# Reviewing a minibinder for ribosomal protein L30e

The binder covers a surface of mixed chemistry, where loops and the start of a helix surround a short strand, exposing aromatic side chains, positive charges and backbone groups. The target is the 50S ribosomal protein L30e from a Thermoplasmatota archaeon, and the binder is a 63-residue protein with two helices joined by a loop.

Target sequence: MVDVEKAFKNMVKNGTVIFGNRQTRLTIKDGKAKLVVFSKNCPFFDDVTDLAKKHDVSMYQAKVNSVELGSICGKMYAVSMFAVIDDGGVNINQLVNQR

Starting binder: SRRALLDAIEDAEDNAMKYENKLYGDQNVPAYKGLTPRERAYFERKLRDYKREKDRLLREFAQ

A model of the two together, with the target as the first chain:
Amino acid sequence: MVDVEKAFKNMVKNGTVIFGNRQTRLTIKDGKAKLVVFSKNCPFFDDVTDLAKKHDVSMYQAKVNSVELGSICGKMYAVSMFAVIDDGGVNINQLVNQR
Amino acid sequence: SRRALLDAIEDAEDNAMKYENKLYGDQNVPAYKGLTPRERAYFERKLRDYKREKDRLLREFAQ
Repeated sequence: MVDVEKAFKNMVKNGTVIFGNRQTRLTIKDGKAKLVVFSKNCPFFDDVTDLAKKHDVSMYQAKVNSVELGSICGKMYAVSMFAVIDDGGVNINQLVNQR
Repeated sequence: SRRALLDAIEDAEDNAMKYENKLYGDQNVPAYKGLTPRERAYFERKLRDYKREKDRLLREFAQ
């Protein structure tokens, strides 16, 4: 069982992630995104999930709100979503499938 | 409108990210160097204002 909070911290620390709705959409379209992570009540959920599906990008909706997700990622602002380009050694398939 | 609210949230998010990066940097973007106390105070105010605006808009969206 992957510890979700630790996985997010490791992606940020050891991998490469991009924060924000606009940058996430660009990362998906460029074919660089391995995973998109959403906060629990992400306002852009429908729009971004449609785009991610079209590009065969894995998705994970966190159980925390955007303020908590921001804190986990070491940000001083609320994070509604982020894209993962380099997973930093985190097992994305296990993370997505354990939900 | 709902679209206008989503646009405002996205703008507030982008601006909060911009000012946090200027102050503290990110794994991909270094912080600004040599900020005067006045410049730092300005960026800190902008970050604070956009964080508050985003929080307010998110609460409005959740209603």

All structures and changes in binding described here come from computation, not measurement. Each mutant is made from and compared with the parent, the best design up to that point.

## 1. E20Y

Glu20, in the binder's first helix, lies against target Lys75, Met76 and Tyr77 and hydrogen-bonds to the Met76 backbone. With tyrosine here, the modelled interface improves greatly. Tyr20 keeps those neighbours but bonds to the backbone of target Gly74, while binder Glu13 gains a hydrogen bond to target Ser80. The ring probably covers this loop more fully while still offering a polar tip. This mutant becomes the parent.

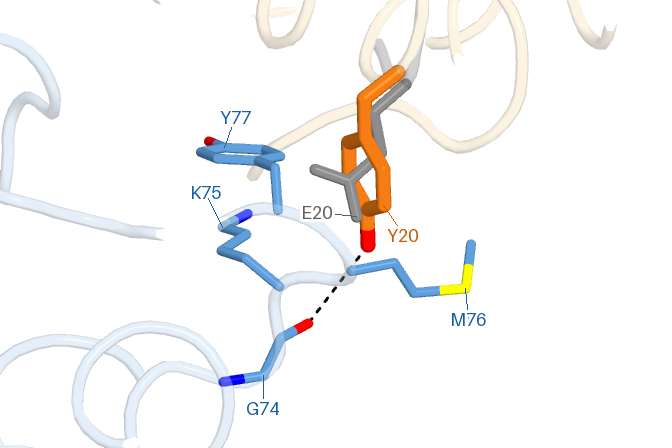
E20Y beside target Gly74, Lys75, Met76 and Tyr77, with the old side chain gray, the new one orange and the target's residues blue. These views use one predicted model apiece and draw its polar contacts as dashes; the description keeps to bonds found in a majority of the models.

## 2. E13M and K51M

Binder Glu13, in the first helix, hydrogen-bonds to target Ser80 and the Asn21 backbone. Binder Lys51, in the second, rests on target Met76 and bonds to its backbone. The double mutant comes out far behind in the prediction and cannot be placed reliably on the target. Methionine is a poor substitute for either polar group, but the two effects cannot be separated.

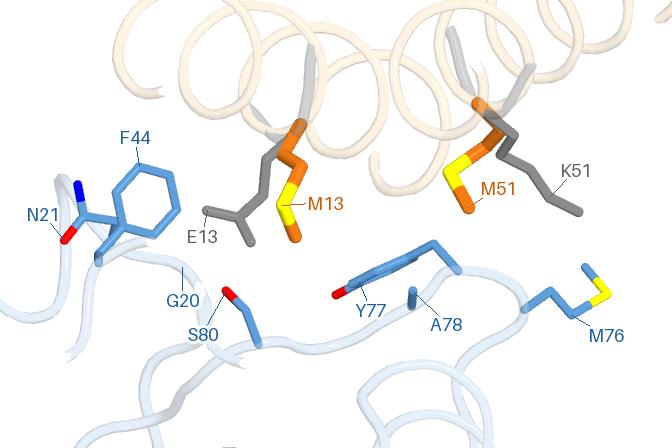
E13M and K51M overlaid on the parent's pose, near target Asn21, Met76 and Ser80.

## 3. Y20F and Q27V

Binder Tyr20 bonds to the target's Gly74 backbone, and Gln27, in the binder's loop, to the backbone of target Val12, Gly15 and Val17. Together the edits are predicted to be deleterious. Phe20 still lies against target Lys75, Met76 and Tyr77 but has no hydroxyl to offer, and Val27 makes no lasting contact. Either loss of hydrogen bonding could be responsible.

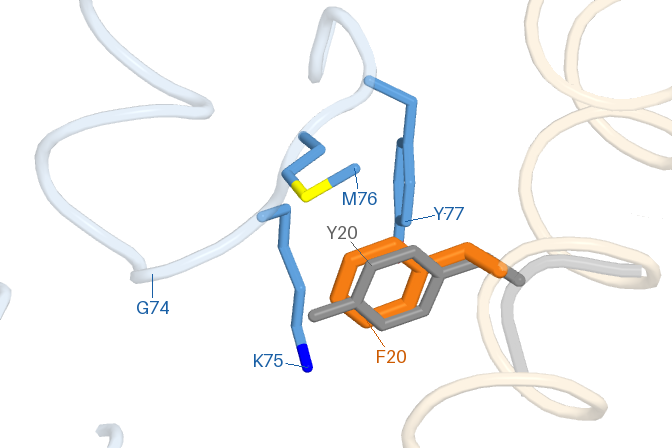
Y20F with target Gly74, Lys75, Met76 and Tyr77.

## 4. E13Q

This edit turns the carboxylate of binder Glu13, which bonds to target Asn21 and Ser80, into an amide. The modelled interface deteriorates. Gln13 loses those bonds and only grazes target Ala78. The two side chains are similar in size, so the site probably needs the charged carboxylate as a hydrogen-bond acceptor.

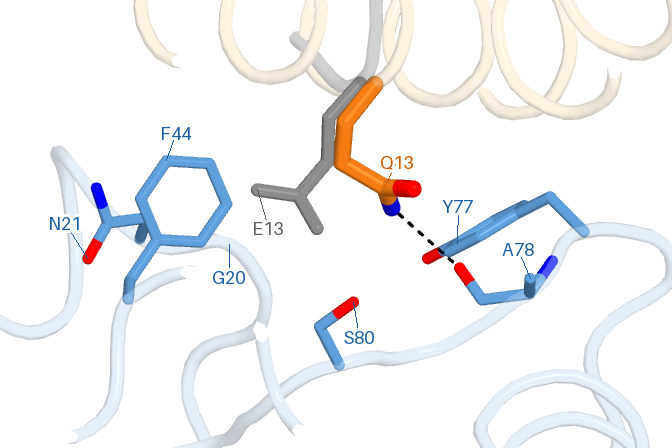
E13Q with target Asn21, Ala78 and Ser80.

## 5. E13V

Valine now replaces binder Glu13, the partner of target Asn21 and Ser80. The mutant is predicted to bind far more weakly, and its position on the target is uncertain. A short, nonpolar branch presumably leaves those polar groups unsatisfied, and valine is also less suited to a helix.

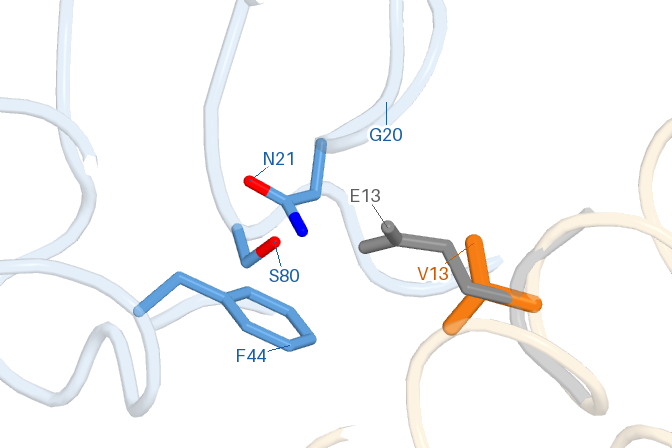
E13V overlaid on the parent's pose, near target Gly20, Asn21 and Ser80.

## 6. I9V

Ile9, in the binder's first helix, rests against target Phe44. Shortening it by one carbon is expected to hurt. Val9 still touches Phe44, so the contacts do not explain the result, though a looser fit against the ring is plausible.

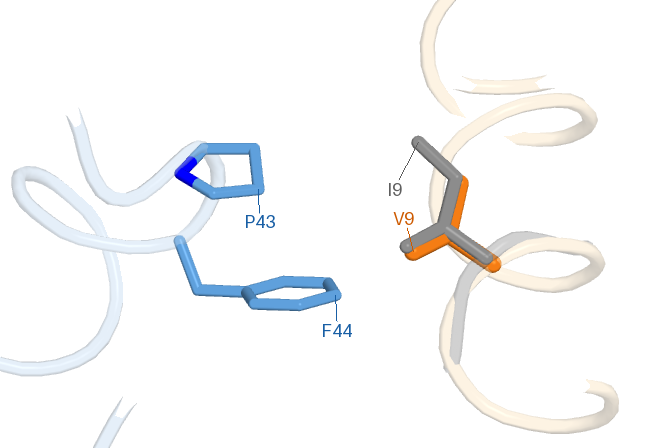
I9V beside target Pro43 and Phe44.

## 7. E10S and Y32A

Glu10, in the binder's first helix, forms salt bridges with target Arg22 and Arg25, hydrogen-bonds to Asn21 and touches Phe44. Tyr32, in the binder's loop, has no consistent target contact. The pair comes out ahead in the prediction. Ser10 gives up the salt bridges but hydrogen-bonds to Asn21 and Arg22 and still meets Phe44, while Ala32 stays clear of the target. A small polar residue may fit more easily here, although neither edit is tested alone. Both are carried forward.

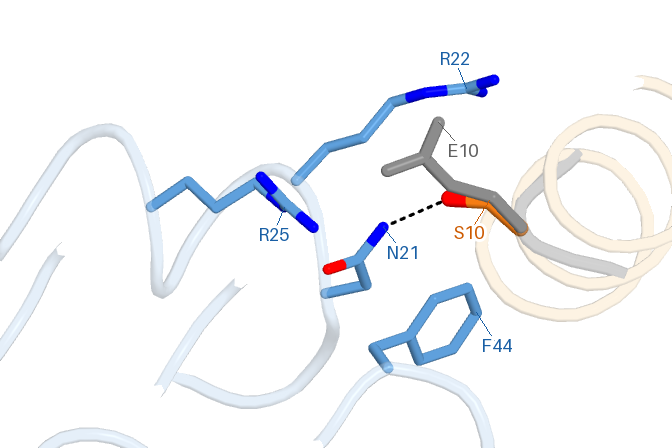
E10S among target Asn21, Arg22, Arg25 and Phe44.

## 8. Q27N

Binder Gln27 reaches the backbone of target Val12, Gly15 and Val17, and asparagine carries the same amide on a shorter arm. The modelled interface deteriorates sharply. Asn27 merely brushes target Gln23. Binder Asp26 also loses its salt bridge to target Lys75, and binder Ser10 its bond to Arg22 and its contact with Phe44. Glutamine's reach seems to anchor the loop and help set the whole pose.

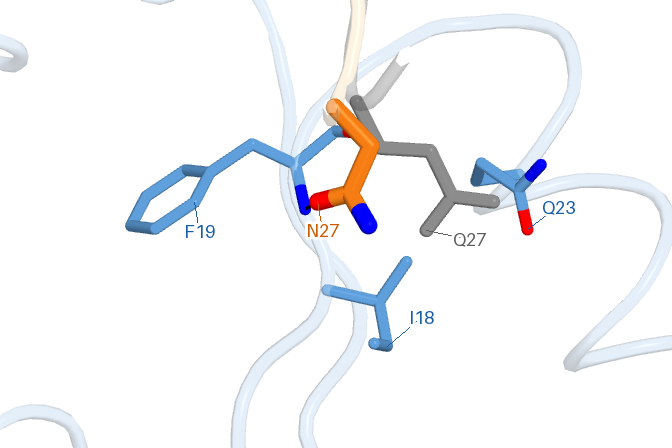
Q27N with the parent overlaid on the mutant's pose, near target Ile18, Phe19 and Gln23.

## 9. L6F and D14I

In the binder's first helix, Leu6 sits on target Pro43 and Phe44, and Asp14 forms a salt bridge with target Arg22. The combination is predicted to be strongly deleterious, and no dependable binding mode emerges. Added bulk at position 6, lost charge at position 14, or both could be the cause.

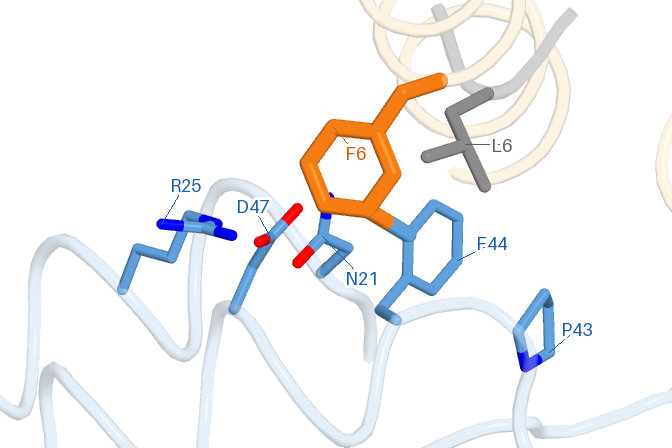
L6F near target Pro43, Phe44 and Asp47.

## 10. E13I

Binder Glu13 lies against target Gly20 while bonding to Asn21 and Ser80. Isoleucine in its place falls far behind in the prediction, with no settled pose. Being larger than valine does not rescue it, which again suggests that nonpolar bulk cannot replace the carboxylate.

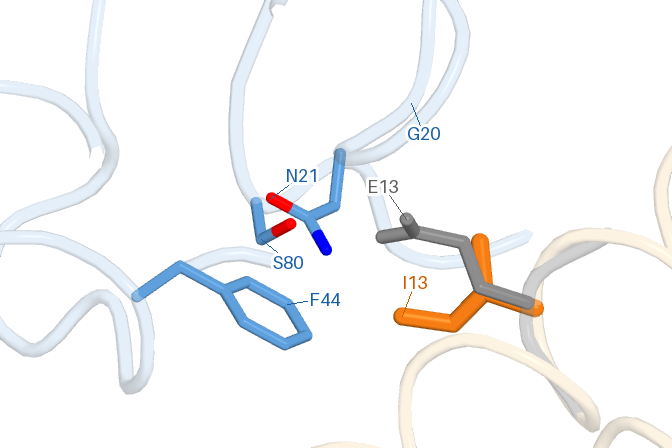
E13I overlaid on the parent's pose, near target Gly20, Asn21 and Ser80.

## 11. D11A

Asp11, in the binder's first helix, forms a salt bridge with target Arg22. Trimming it to alanine is expected to hurt badly, and the mutant's placement becomes unreliable. Alanine suits a helix well, so the missing charge is the likelier cause.

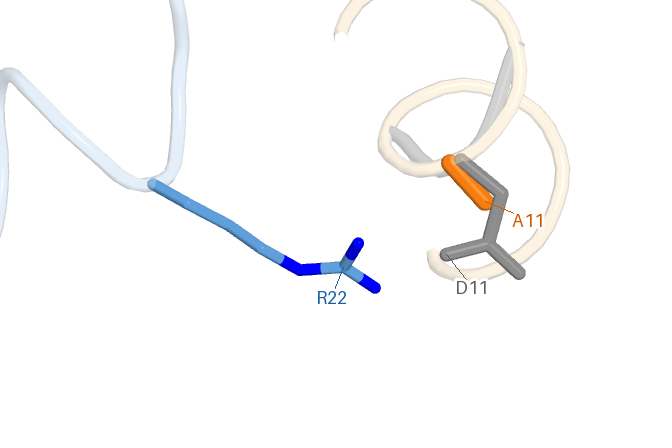
D11A overlaid on the parent's pose, beside target Arg22.

## 12. D11Q

Glutamine puts a longer, neutral polar group where binder Asp11 pairs with target Arg22. Much weaker binding is predicted, again without a clear pose. Together with the alanine result, this suggests that the site needs negative charge and that polarity alone is not enough.

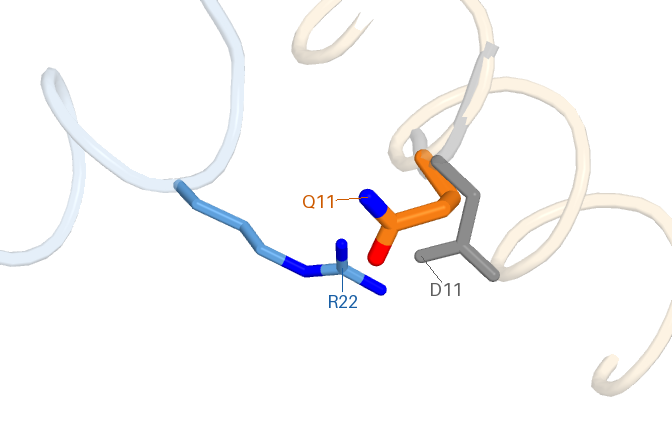
D11Q overlaid on the parent's pose, beside target Arg22.

## 13. M17Y

Met17, in the binder's first helix, nestles against target Phe19, Gly20 and Tyr77. With tyrosine, the modelled interface deteriorates severely and the binder has no well-defined position. Flexible methionine can probably adapt to a space between the target's aromatic rings that a broad, rigid ring cannot.

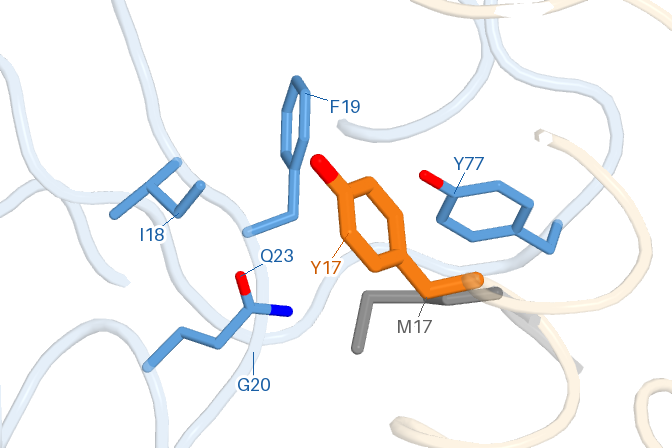
M17Y among target Phe19, Gly20 and Tyr77.

## 14. D14N

Binder Asp14 pairs with target Arg22, and asparagine keeps its shape while removing its charge. The edit is predicted to be highly deleterious, leaving the pose in doubt. So small a change points to the salt bridge itself, and binder Asp11 apparently cannot compensate.

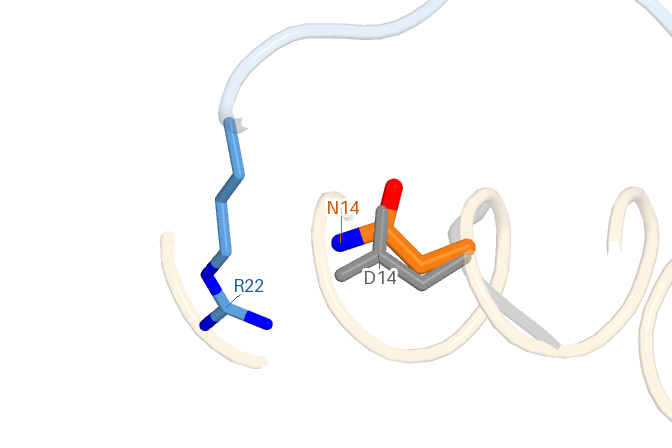
D14N overlaid on the parent's pose, beside target Arg22.

## 15. L6F

Binder Leu6, which sits on target Pro43 and Phe44, now becomes phenylalanine with no other edit. The mutant is predicted to bind more weakly. Phe6 keeps both neighbours, but binder Ser10 loses touch with Phe44 and rests on target Arg22 instead of bonding to it. The larger ring may nudge the helix. The milder penalty here suggests that D14I contributes to the result for mutant 9.

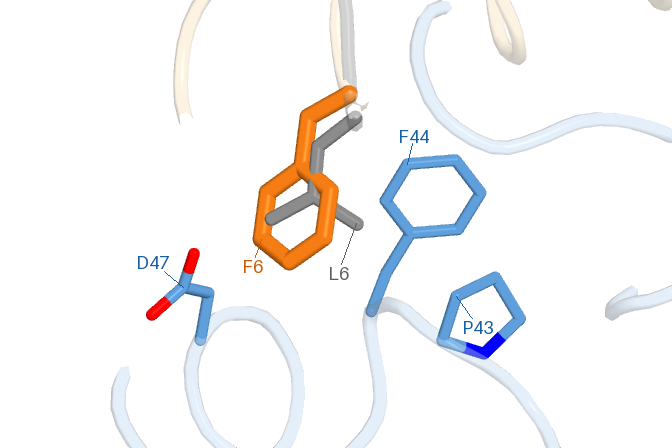
L6F beside target Pro43, Phe44 and Asp47.

## 16. K54L

Lys54, in the binder's second helix, hydrogen-bonds to the backbone of target Ala78. Leucine is expected to help. Leu54 makes nonpolar contact with Ala78, and binder Ala16 comes against target Tyr77, although binder Lys51 loses its bond to the Met76 backbone. Closer hydrophobic packing probably outweighs the lost hydrogen bonds. The edit is carried forward.

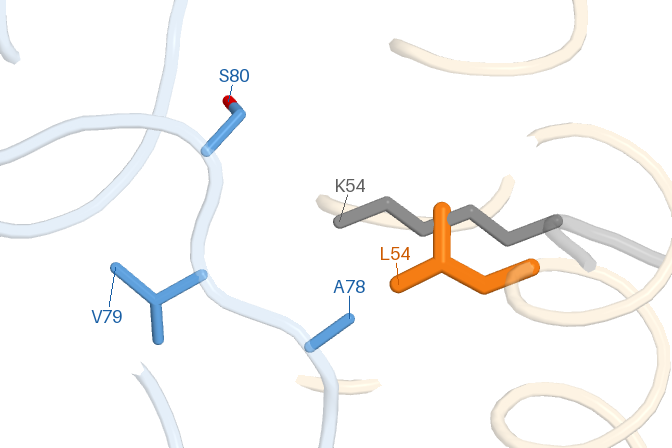
K54L near target Ala78, Val79 and Ser80.

## 17. L58E

Leu58, in the binder's second helix, lies against target Pro43. The glutamate mutant comes out far behind in the prediction, and where it would sit is unclear. Proline's nonpolar ring offers a carboxylate no partner, so burying a charge against it is probably costly.

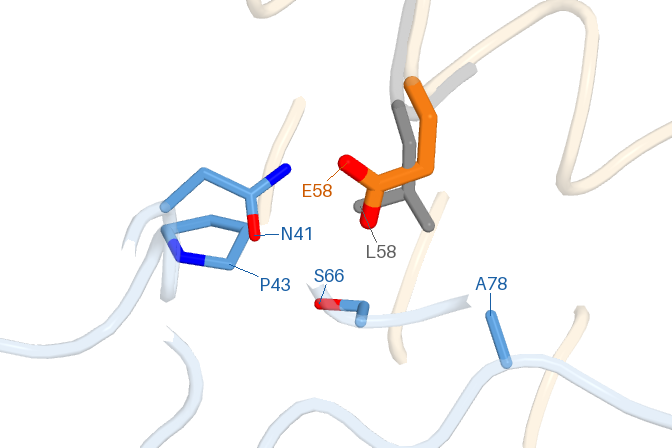
L58E overlaid on the parent's pose, near target Asn41, Pro43, Ser66 and Ala78.

## The final design

The best design is mutant 16, which carries E10S, E20Y, Y32A and K54L. Its interface is modelled with confidence, and it comes out far ahead of the starting binder in the prediction.

Final binder: SRRALLDAISDAEDNAMKYYNKLYGDQNVPAAKGLTPRERAYFERKLRDYKRELDRLLREFAQ

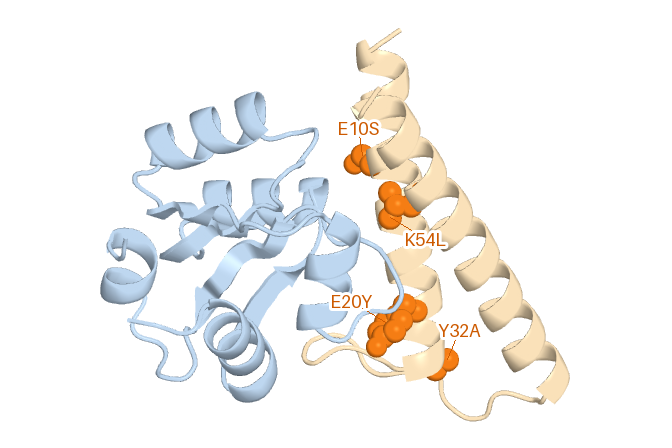
The final complex, with the target pale blue, the binder pale orange and side chains that differ from the start as orange spheres.

## What this target wants from a binder

At the polar sites, the predictions favor precise partners: aspartates at binder positions 11 and 14 for target Arg22, glutamate at 13 for target Ser80 and the Asn21 backbone, and glutamine at 27 for the backbone of target Val12, Gly15 and Val17. Serine suits binder position 10, though that evidence is shared with Y32A.

At the nonpolar sites, they favor well-fitted side chains. Binder Leu6, Ile9 and Leu58 cover the target's Pro43 and Phe44 patch, and binder Met17 fits against target Phe19 and Tyr77. The target loop from Gly74 to Ala78 is best served by tyrosine at binder position 20 and leucine at 54.

On the binder, the predictions argue against neutralizing positions 11, 13 or 14, shortening 9 or 27, placing aromatic rings at 6 or 17, and putting an acidic side chain at 58.